Researcher: The target is a bacterial D-aminoacyl-tRNA deacylase: MKAVIQTVHDARVTVDNNVVGQIKDGMLIYFGVAKNDEERDVIPFFDKILKMRIFKDENQRMNLNLKSVNGSILLVSQFTLETNIYAGNRPSLDSAAPGEKAKLFYEKAIQYLKDLGYEVSTGVFGAHMMVSYVNDGPETFVLDSRDLFK

The starting binder is a nanobody, numbered sequentially along its chain: DVQLVESGGGLVQPGGSLRLSCAASGFTSSLKVMGWFRQAPGKEREFIGAIVINIGLTYYAVSEKGRFTISRDNSKNTLYLQMNSLRPEDTAVYYCAAASGGFIRVSDRSSYDYWGQGTLVTVSS

Structure prediction before any mutation:
């Protein structure tokens, strides 16, 4: 599983000119699922994300996690995170999980985060989504579970 | 197992433009982020911007927004930096870098595992 994480303000997802998900402050998470990813790794992967100290404290140091700043989550499915693009400029989906597996993992992540008490907004799985946000920092993080849990 | 080679540096007049290239070779399938840094004399290596390879998301240092553009040609494994409206303060050695780790802070030079040799850019009348 891969994630691209940005610290954001005023983040939203639009589908066909309708806002389908939005948050004021917190994390924008692009989430991708690989063919050989295992469902048991979903919860540990998001636990790692939630523990990240990527929000600035009173001294402008990144010492705070999402919970400490009462941040919200905008979770967006992004199957192109698992594409192979090194053979050309056209993305290959050979490494990407089947749509049903990717949706299962995405829905498990949403439910887990909600069960922990986070405000979670989402896009529409499989839709053409337009994502807008203010990157605060700006900061961007890339995580790969296959290199984290080895 | 990954090699990065920068090119396109040189002398340019203030207000001019320059395009830097970084050719990647070796086990490039492990790369997740490629970026540009620069180092002026007597200063630390400074983040300019980067691209998240799989989704093409570009990310820039606030100071460089609007003047510099990062792009990548996947068929050639080549990263580009288009620099416009160049100033004498942009004089530095420009480095290409790449990251393959499981946790990458895109703006942090310590997240990058592979570095090119650098290419000198001089902005002078």

Modeller: Every structure and outcome here reflects how a prediction model sees the interface, and none is a laboratory measurement.

Researcher: The first trial is R105S, in the binder's CDR3. What does the arginine do, and how does serine compare?

Modeller: Arg105 lies against the target's Met62 and Phe141 and forms a salt bridge with its Glu139. With serine, predicted binding is reduced. The nanobody adopts a different pose, in which Ser105 meets target Asp47. The arginine's reach and charge probably help anchor the original arrangement. The starting design remains the baseline.

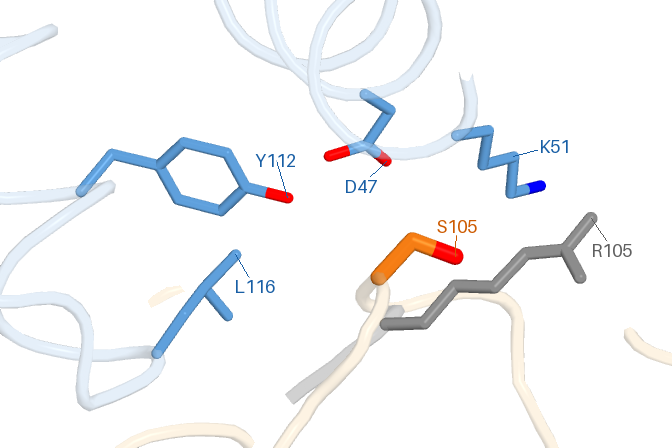
R105S near target Asp47, Lys51, Tyr112 and Leu116, with the old binder overlaid on the new pose, the old side chain gray, the new one orange and target residues blue. Throughout, dashed lines are the polar contacts of just the one model drawn; only those that persist from model to model count as bonds in the text.

Researcher: What about R105F at the same position?

Modeller: This offers an aromatic ring to the same target neighbours, Met62, Phe141 and Glu139. The predicted loss is large. No reliable placement of the binder emerges, so there are no new contacts to interpret. Hydrophobic bulk apparently cannot stand in for a flexible chain ending in a positive charge.

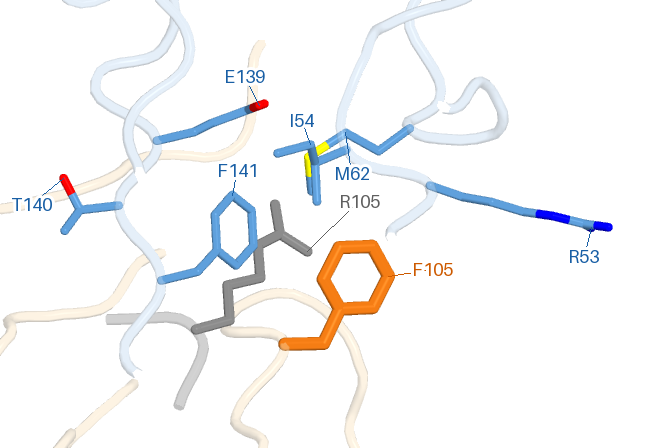
R105F, shown with target residues including Met62, Glu139 and Phe141.

Researcher: How does I104V, one residue earlier, fare?

Modeller: Binder Ile104 makes a backbone hydrogen bond with Val142, on a target strand, and rests its side chain against that residue. Valine scores below the baseline. The hydrogen bond survives, but the side-chain contact goes, as does the one between binder Ile55 and target Gln78. With one carbon fewer, valine seems too short to fill the space.

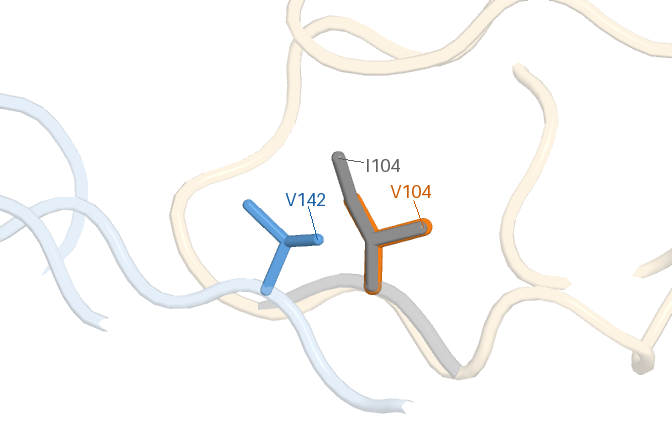
I104V beside target Val142.

Researcher: And a larger residue there, I104F?

Modeller: A ring takes the place of the branched chain that touches target Val142. It is predicted to diminish binding sharply. The complex cannot be modelled with confidence, so a poor fit for the rigid ring is only a plausible explanation. Ile104 stays.

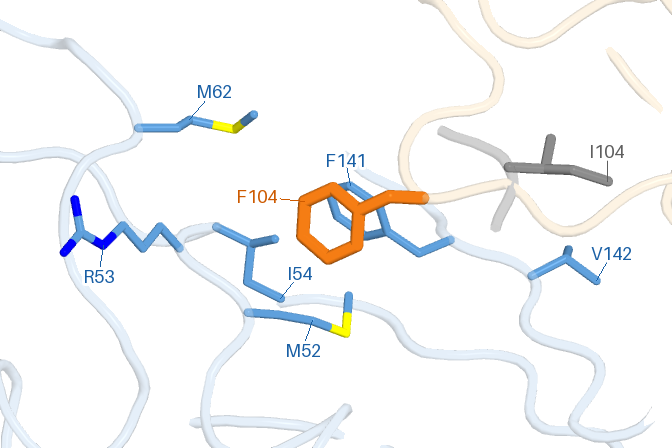
I104F overlaid on the earlier design's pose, with target residues including Met52, Phe141 and Val142.

Researcher: What does T28L do in CDR1?

Modeller: Binder Thr28 uses its backbone to hydrogen-bond with Tyr86, in a target loop. Predicted binding is improved by the replacement. Leu28 keeps that bond and also settles against the tyrosine, so the benefit probably comes from covering an aromatic surface with a larger nonpolar side chain. T28L joins the baseline.

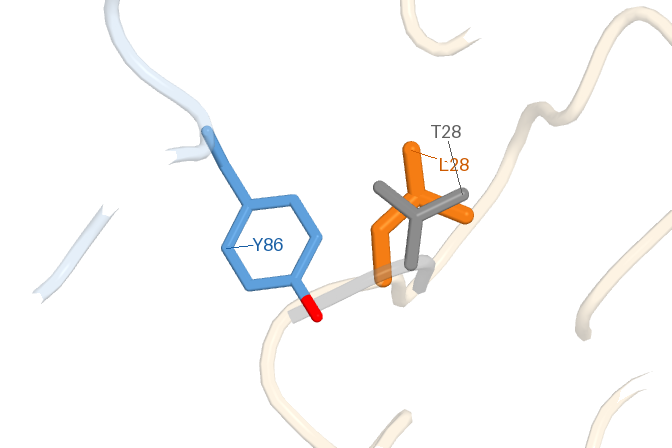
T28L beside target Tyr86.

Researcher: On that baseline, what happens with Y59N in CDR2?

Modeller: Binder Tyr59 hydrogen-bonds to the backbone of target Pro138 and Glu139, and lies against both of them and Thr140. Asparagine brings a predicted gain. It hydrogen-bonds to target Asn135 and Thr140 instead, while still touching Pro138 and Thr140. Elsewhere, binder Val52 now reaches target Val4, and binder Leu57 reaches target Gln6. The compact amide may suit these polar partners while letting CDR2 sit closer. Y59N is carried forward alongside T28L.

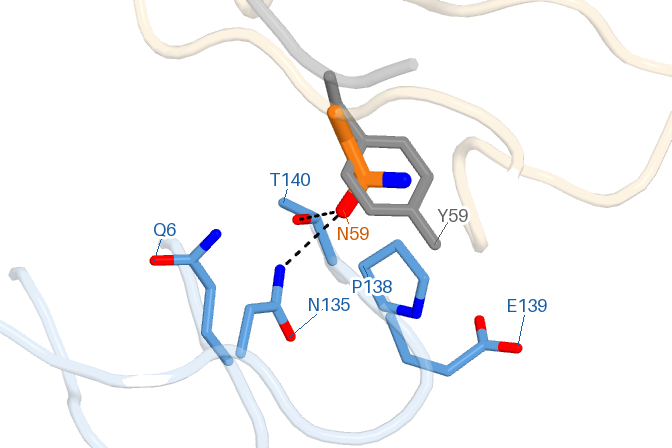
Y59N with target Gln6, Asn135, Pro138, Glu139 and Thr140.

Researcher: Back at position 28, how does L28I compare?

Modeller: Leu28 has both the backbone hydrogen bond and the side-chain contact with target Tyr86. Predicted binding is essentially unchanged with isoleucine. Both interactions persist, which suggests that nonpolar contact matters more here than where the chain branches. The baseline keeps leucine.

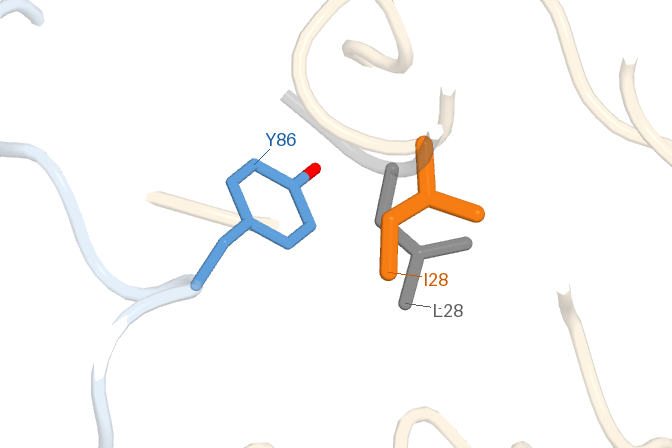
L28I next to target Tyr86.

Researcher: What is the effect of N54H in CDR2?

Modeller: Binder Asn54 hydrogen-bonds to the backbone of target Leu81 and Thr83, and leans on Leu81. Histidine scores about level with the baseline. It retains the Thr83 bond and the packing against Leu81 but drops the Leu81 bond, while binder Lys32 picks up a contact with target Lys2. These changes may roughly cancel, and Asn54 is retained.

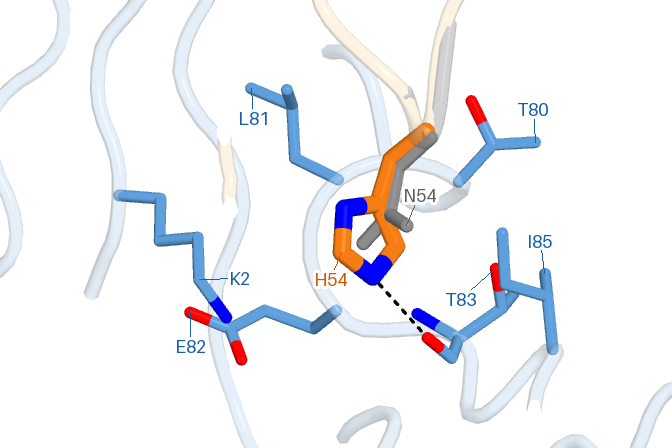
N54H with target residues including Lys2, Leu81 and Thr83.

Researcher: V33I adds one carbon in CDR1. What follows?

Modeller: Val33 is among the binder side chains gathered around target Val142. The replacement gives a predicted loss. Ile33 still touches Val142, but binder Val52 no longer does. The extra carbon may crowd a neighbour out of an already snug cluster.

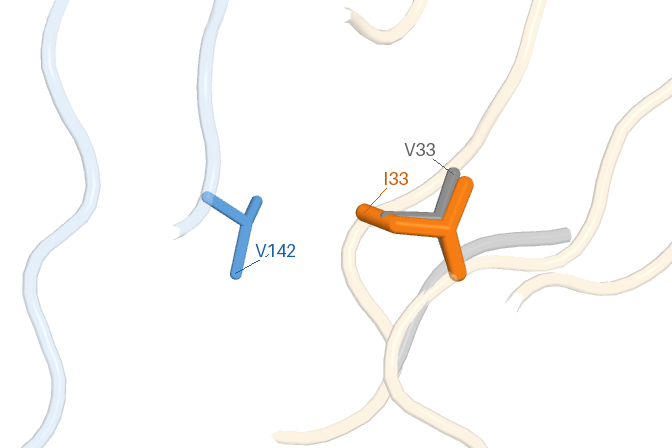
V33I beside target Val142.

Researcher: And K32I, next door?

Modeller: Binder Lys32 lies along target Val142 and Asp144 and forms salt bridges with Asp144 and Asp147. Isoleucine is predicted to diminish binding. It touches target Lys2 and Val142, but both salt bridges disappear, and binder Val33 and Val52 lose contact with Val142. This acidic patch likely needs a positive partner, and a branched chain may also disturb the nearby packing.

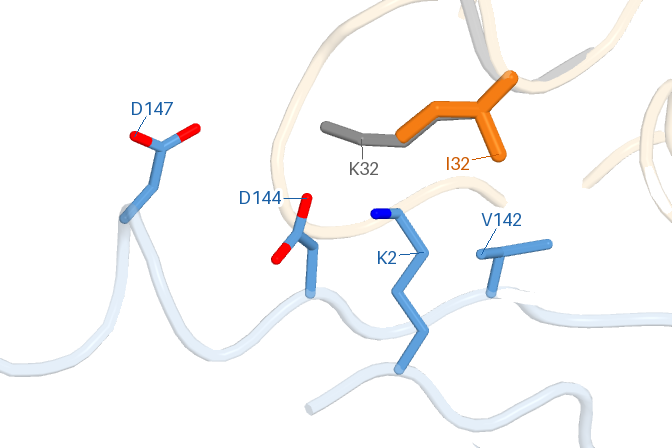
K32I with target Lys2, Val142, Asp144 and Asp147.

Researcher: In CDR3, what comes of G102Y?

Modeller: Binder Gly102 pairs with target Asp144 through a hydrogen bond between their backbones. Tyrosine scores below the baseline. It preserves that bond and adds a contact with target Leu148, but the binder's Lys32 loses its salt bridge to target Asp147, its Val33 leaves target Val142, and its Asn59 loses the bond to target Asn135. Making room for the ring seems to cost more than the new contact returns.

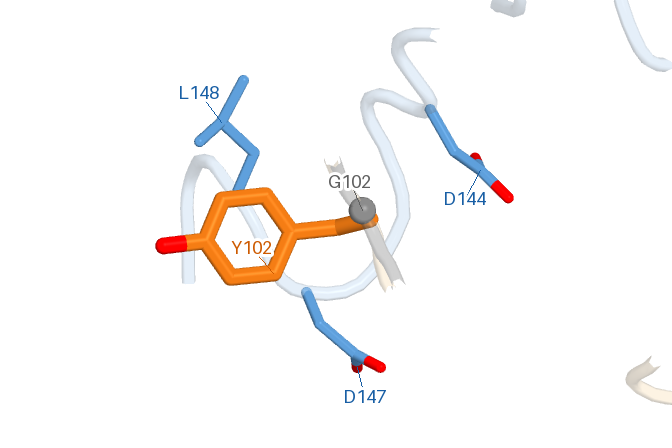
G102Y with target Asp144, Asp147 and Leu148.

Researcher: How does R105A fare on the current baseline?

Modeller: Arg105 still spans target Met62 and Phe141 and pairs with Glu139. With alanine, predicted binding is greatly reduced. Only the Phe141 contact remains. Taken with serine and phenylalanine, this suggests that the site favors length and positive charge together, though none of these replacements cleanly isolates the charge.

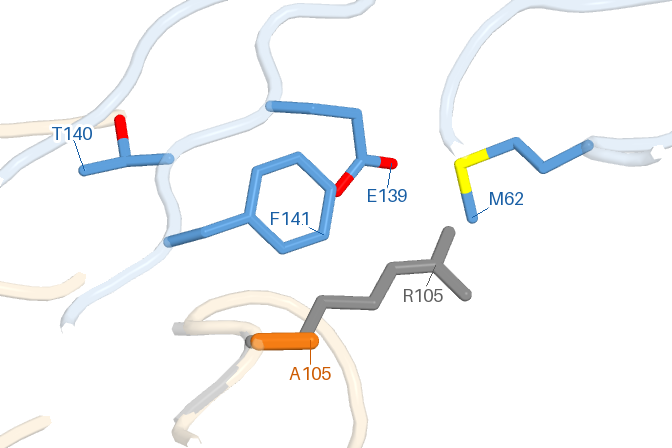
R105A with target Met62, Glu139, Thr140 and Phe141.

Researcher: What about G101L, in the same loop?

Modeller: Binder Gly101 only grazes target Asp147. Leucine brings a predicted loss. It too makes only marginal contact with Asp147, so the contacts do not explain the result. Glycine may allow a loop shape that is less comfortable for leucine.

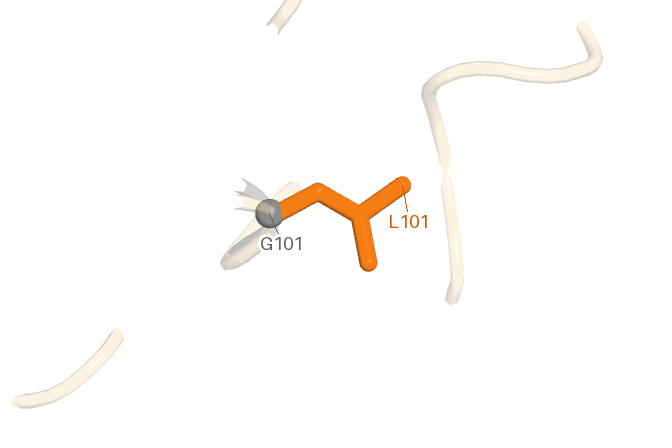
G101L, with no target residue near enough to be drawn.

Researcher: G102R puts a positive charge near the target's aspartates. How does it score?

Modeller: The glycine's contact is again its backbone bond to target Asp144. Predicted binding is reduced. Arg102 keeps the bond but forms no salt bridge of its own, and binder Lys32 loses the one to target Asp147. Tyrosine costs that same bridge, so a large side chain here probably unsettles the lysine's pairing.

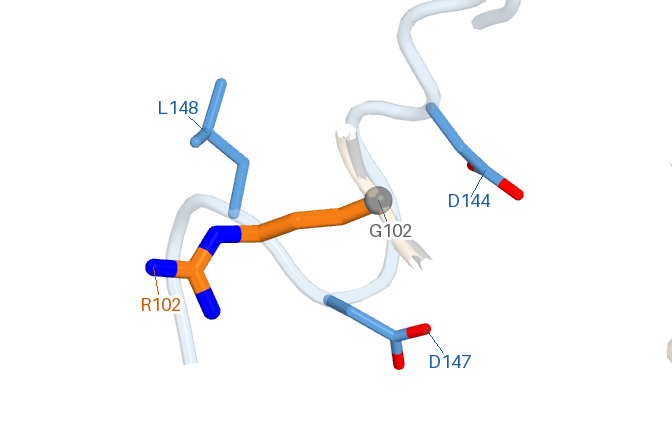
G102R near target Asp144, Asp147 and Leu148.

Researcher: What does I104F do now that T28L and Y59N are present?

Modeller: Ile104 still meets target Val142 with both backbone and side chain. Phenylalanine scores far below the baseline. This time there is a pose to inspect: Phe104 keeps both interactions, but binder Val33 and Val52 come away from Val142. The ring appears to make its contact at its neighbours' expense.

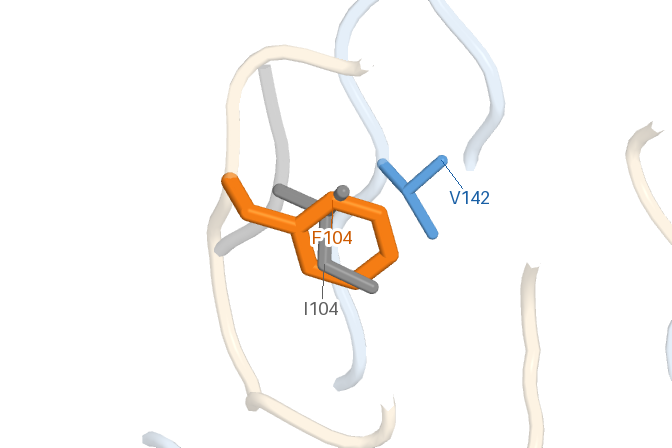
I104F next to target Val142.

Researcher: And I104M, with an unbranched side chain?

Modeller: It replaces the same isoleucine against target Val142, and the predicted loss is large. Met104 maintains the backbone bond and the packing, while binder Lys32 loses its contact with Val142. That alone hardly explains the size of the drop. Since valine, phenylalanine and methionine all fall short, isoleucine's particular size and shape probably matter.

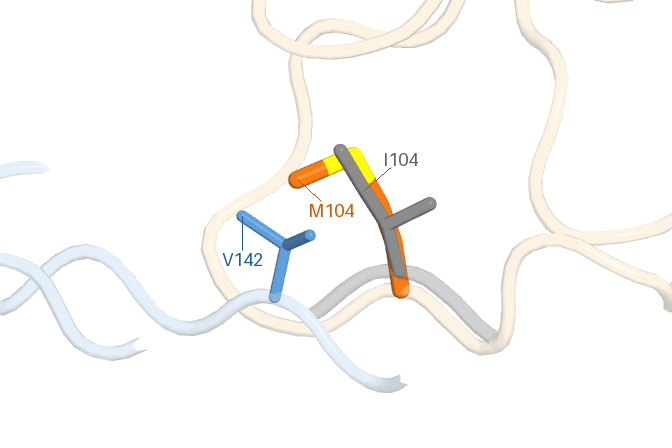
I104M beside target Val142.

Researcher: What happens with S29G in CDR1?

Modeller: In the baseline, binder Ser29 just brushes target Tyr86. Glycine leaves predicted binding about unchanged. It is similarly peripheral, although binder Asn77 gains a contact with Tyr86. The serine side chain seems to contribute little, and the replacement is not carried forward.

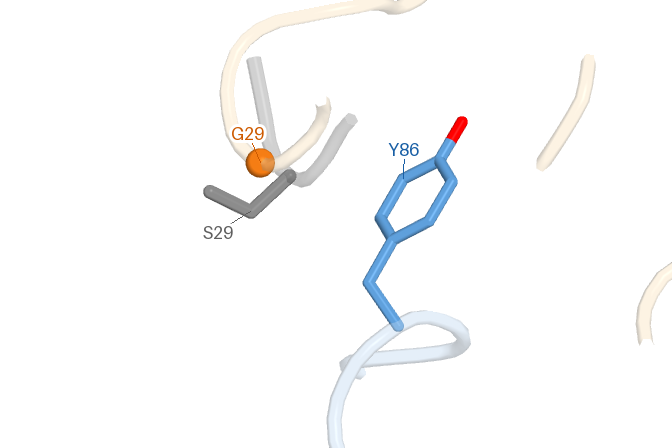
S29G near target Tyr86.

Researcher: How does I55L in CDR2 compare?

Modeller: Binder Ile55 nestles against target Val4, Gln78 and Leu81. Leucine scores about the same as the baseline. It holds those contacts and also reaches target Tyr30, so this site appears to accept either shape, with no clear benefit from the added contact. Ile55 stays.

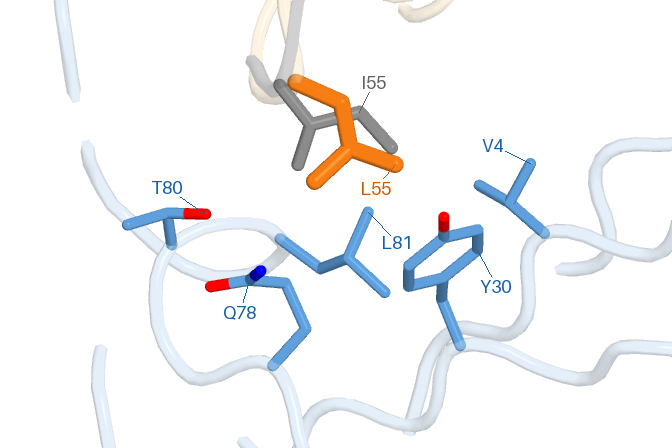
I55L with target Val4, Tyr30, Gln78, Thr80 and Leu81.

Researcher: Which design is best overall?

Modeller: The one carrying T28L+Y59N. It scores far above the starting design, and its interface is predicted with confidence. Its sequence is: DVQLVESGGGLVQPGGSLRLSCAASGFLSSLKVMGWFRQAPGKEREFIGAIVINIGLTNYAVSEKGRFTISRDNSKNTLYLQMNSLRPEDTAVYYCAAASGGFIRVSDRSSYDYWGQGTLVTVSS

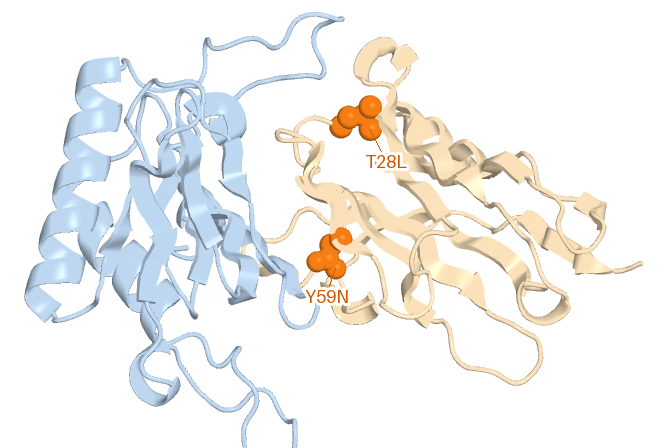
The whole final complex, with the target pale blue, the binder pale orange and the side chains changed by T28L+Y59N as orange spheres.

Researcher: What does this target want from a binder?

Modeller: The predictions favor a CDR3 that runs along the target's strand, with binder Gly102, Ile104 and Val106 making backbone hydrogen bonds to target Asp144, Val142 and Thr140, respectively. Binder Phe103 covers target Met52, Phe141 and Leu143, though no trial tests it. Around target Val142, they favor a closely fitted aliphatic cluster of binder Val33, Val52 and Ile104. Long, positive side chains flank it: binder Lys32 for target Asp144 and Asp147, and binder Arg105 for target Glu139.

Further out, they favor leucine or isoleucine at binder position 28 against target Tyr86, and the compact, polar asparagine at position 59 beside target Asn135 and Thr140. Binder positions 29, 54 and 55 tolerate the replacements tried. The predictions argue against removing either positive charge, putting bulky residues at Gly101 or Gly102, enlarging Val33 or reshaping Ile104. An added contact is worth little here if neighbouring residues lose theirs.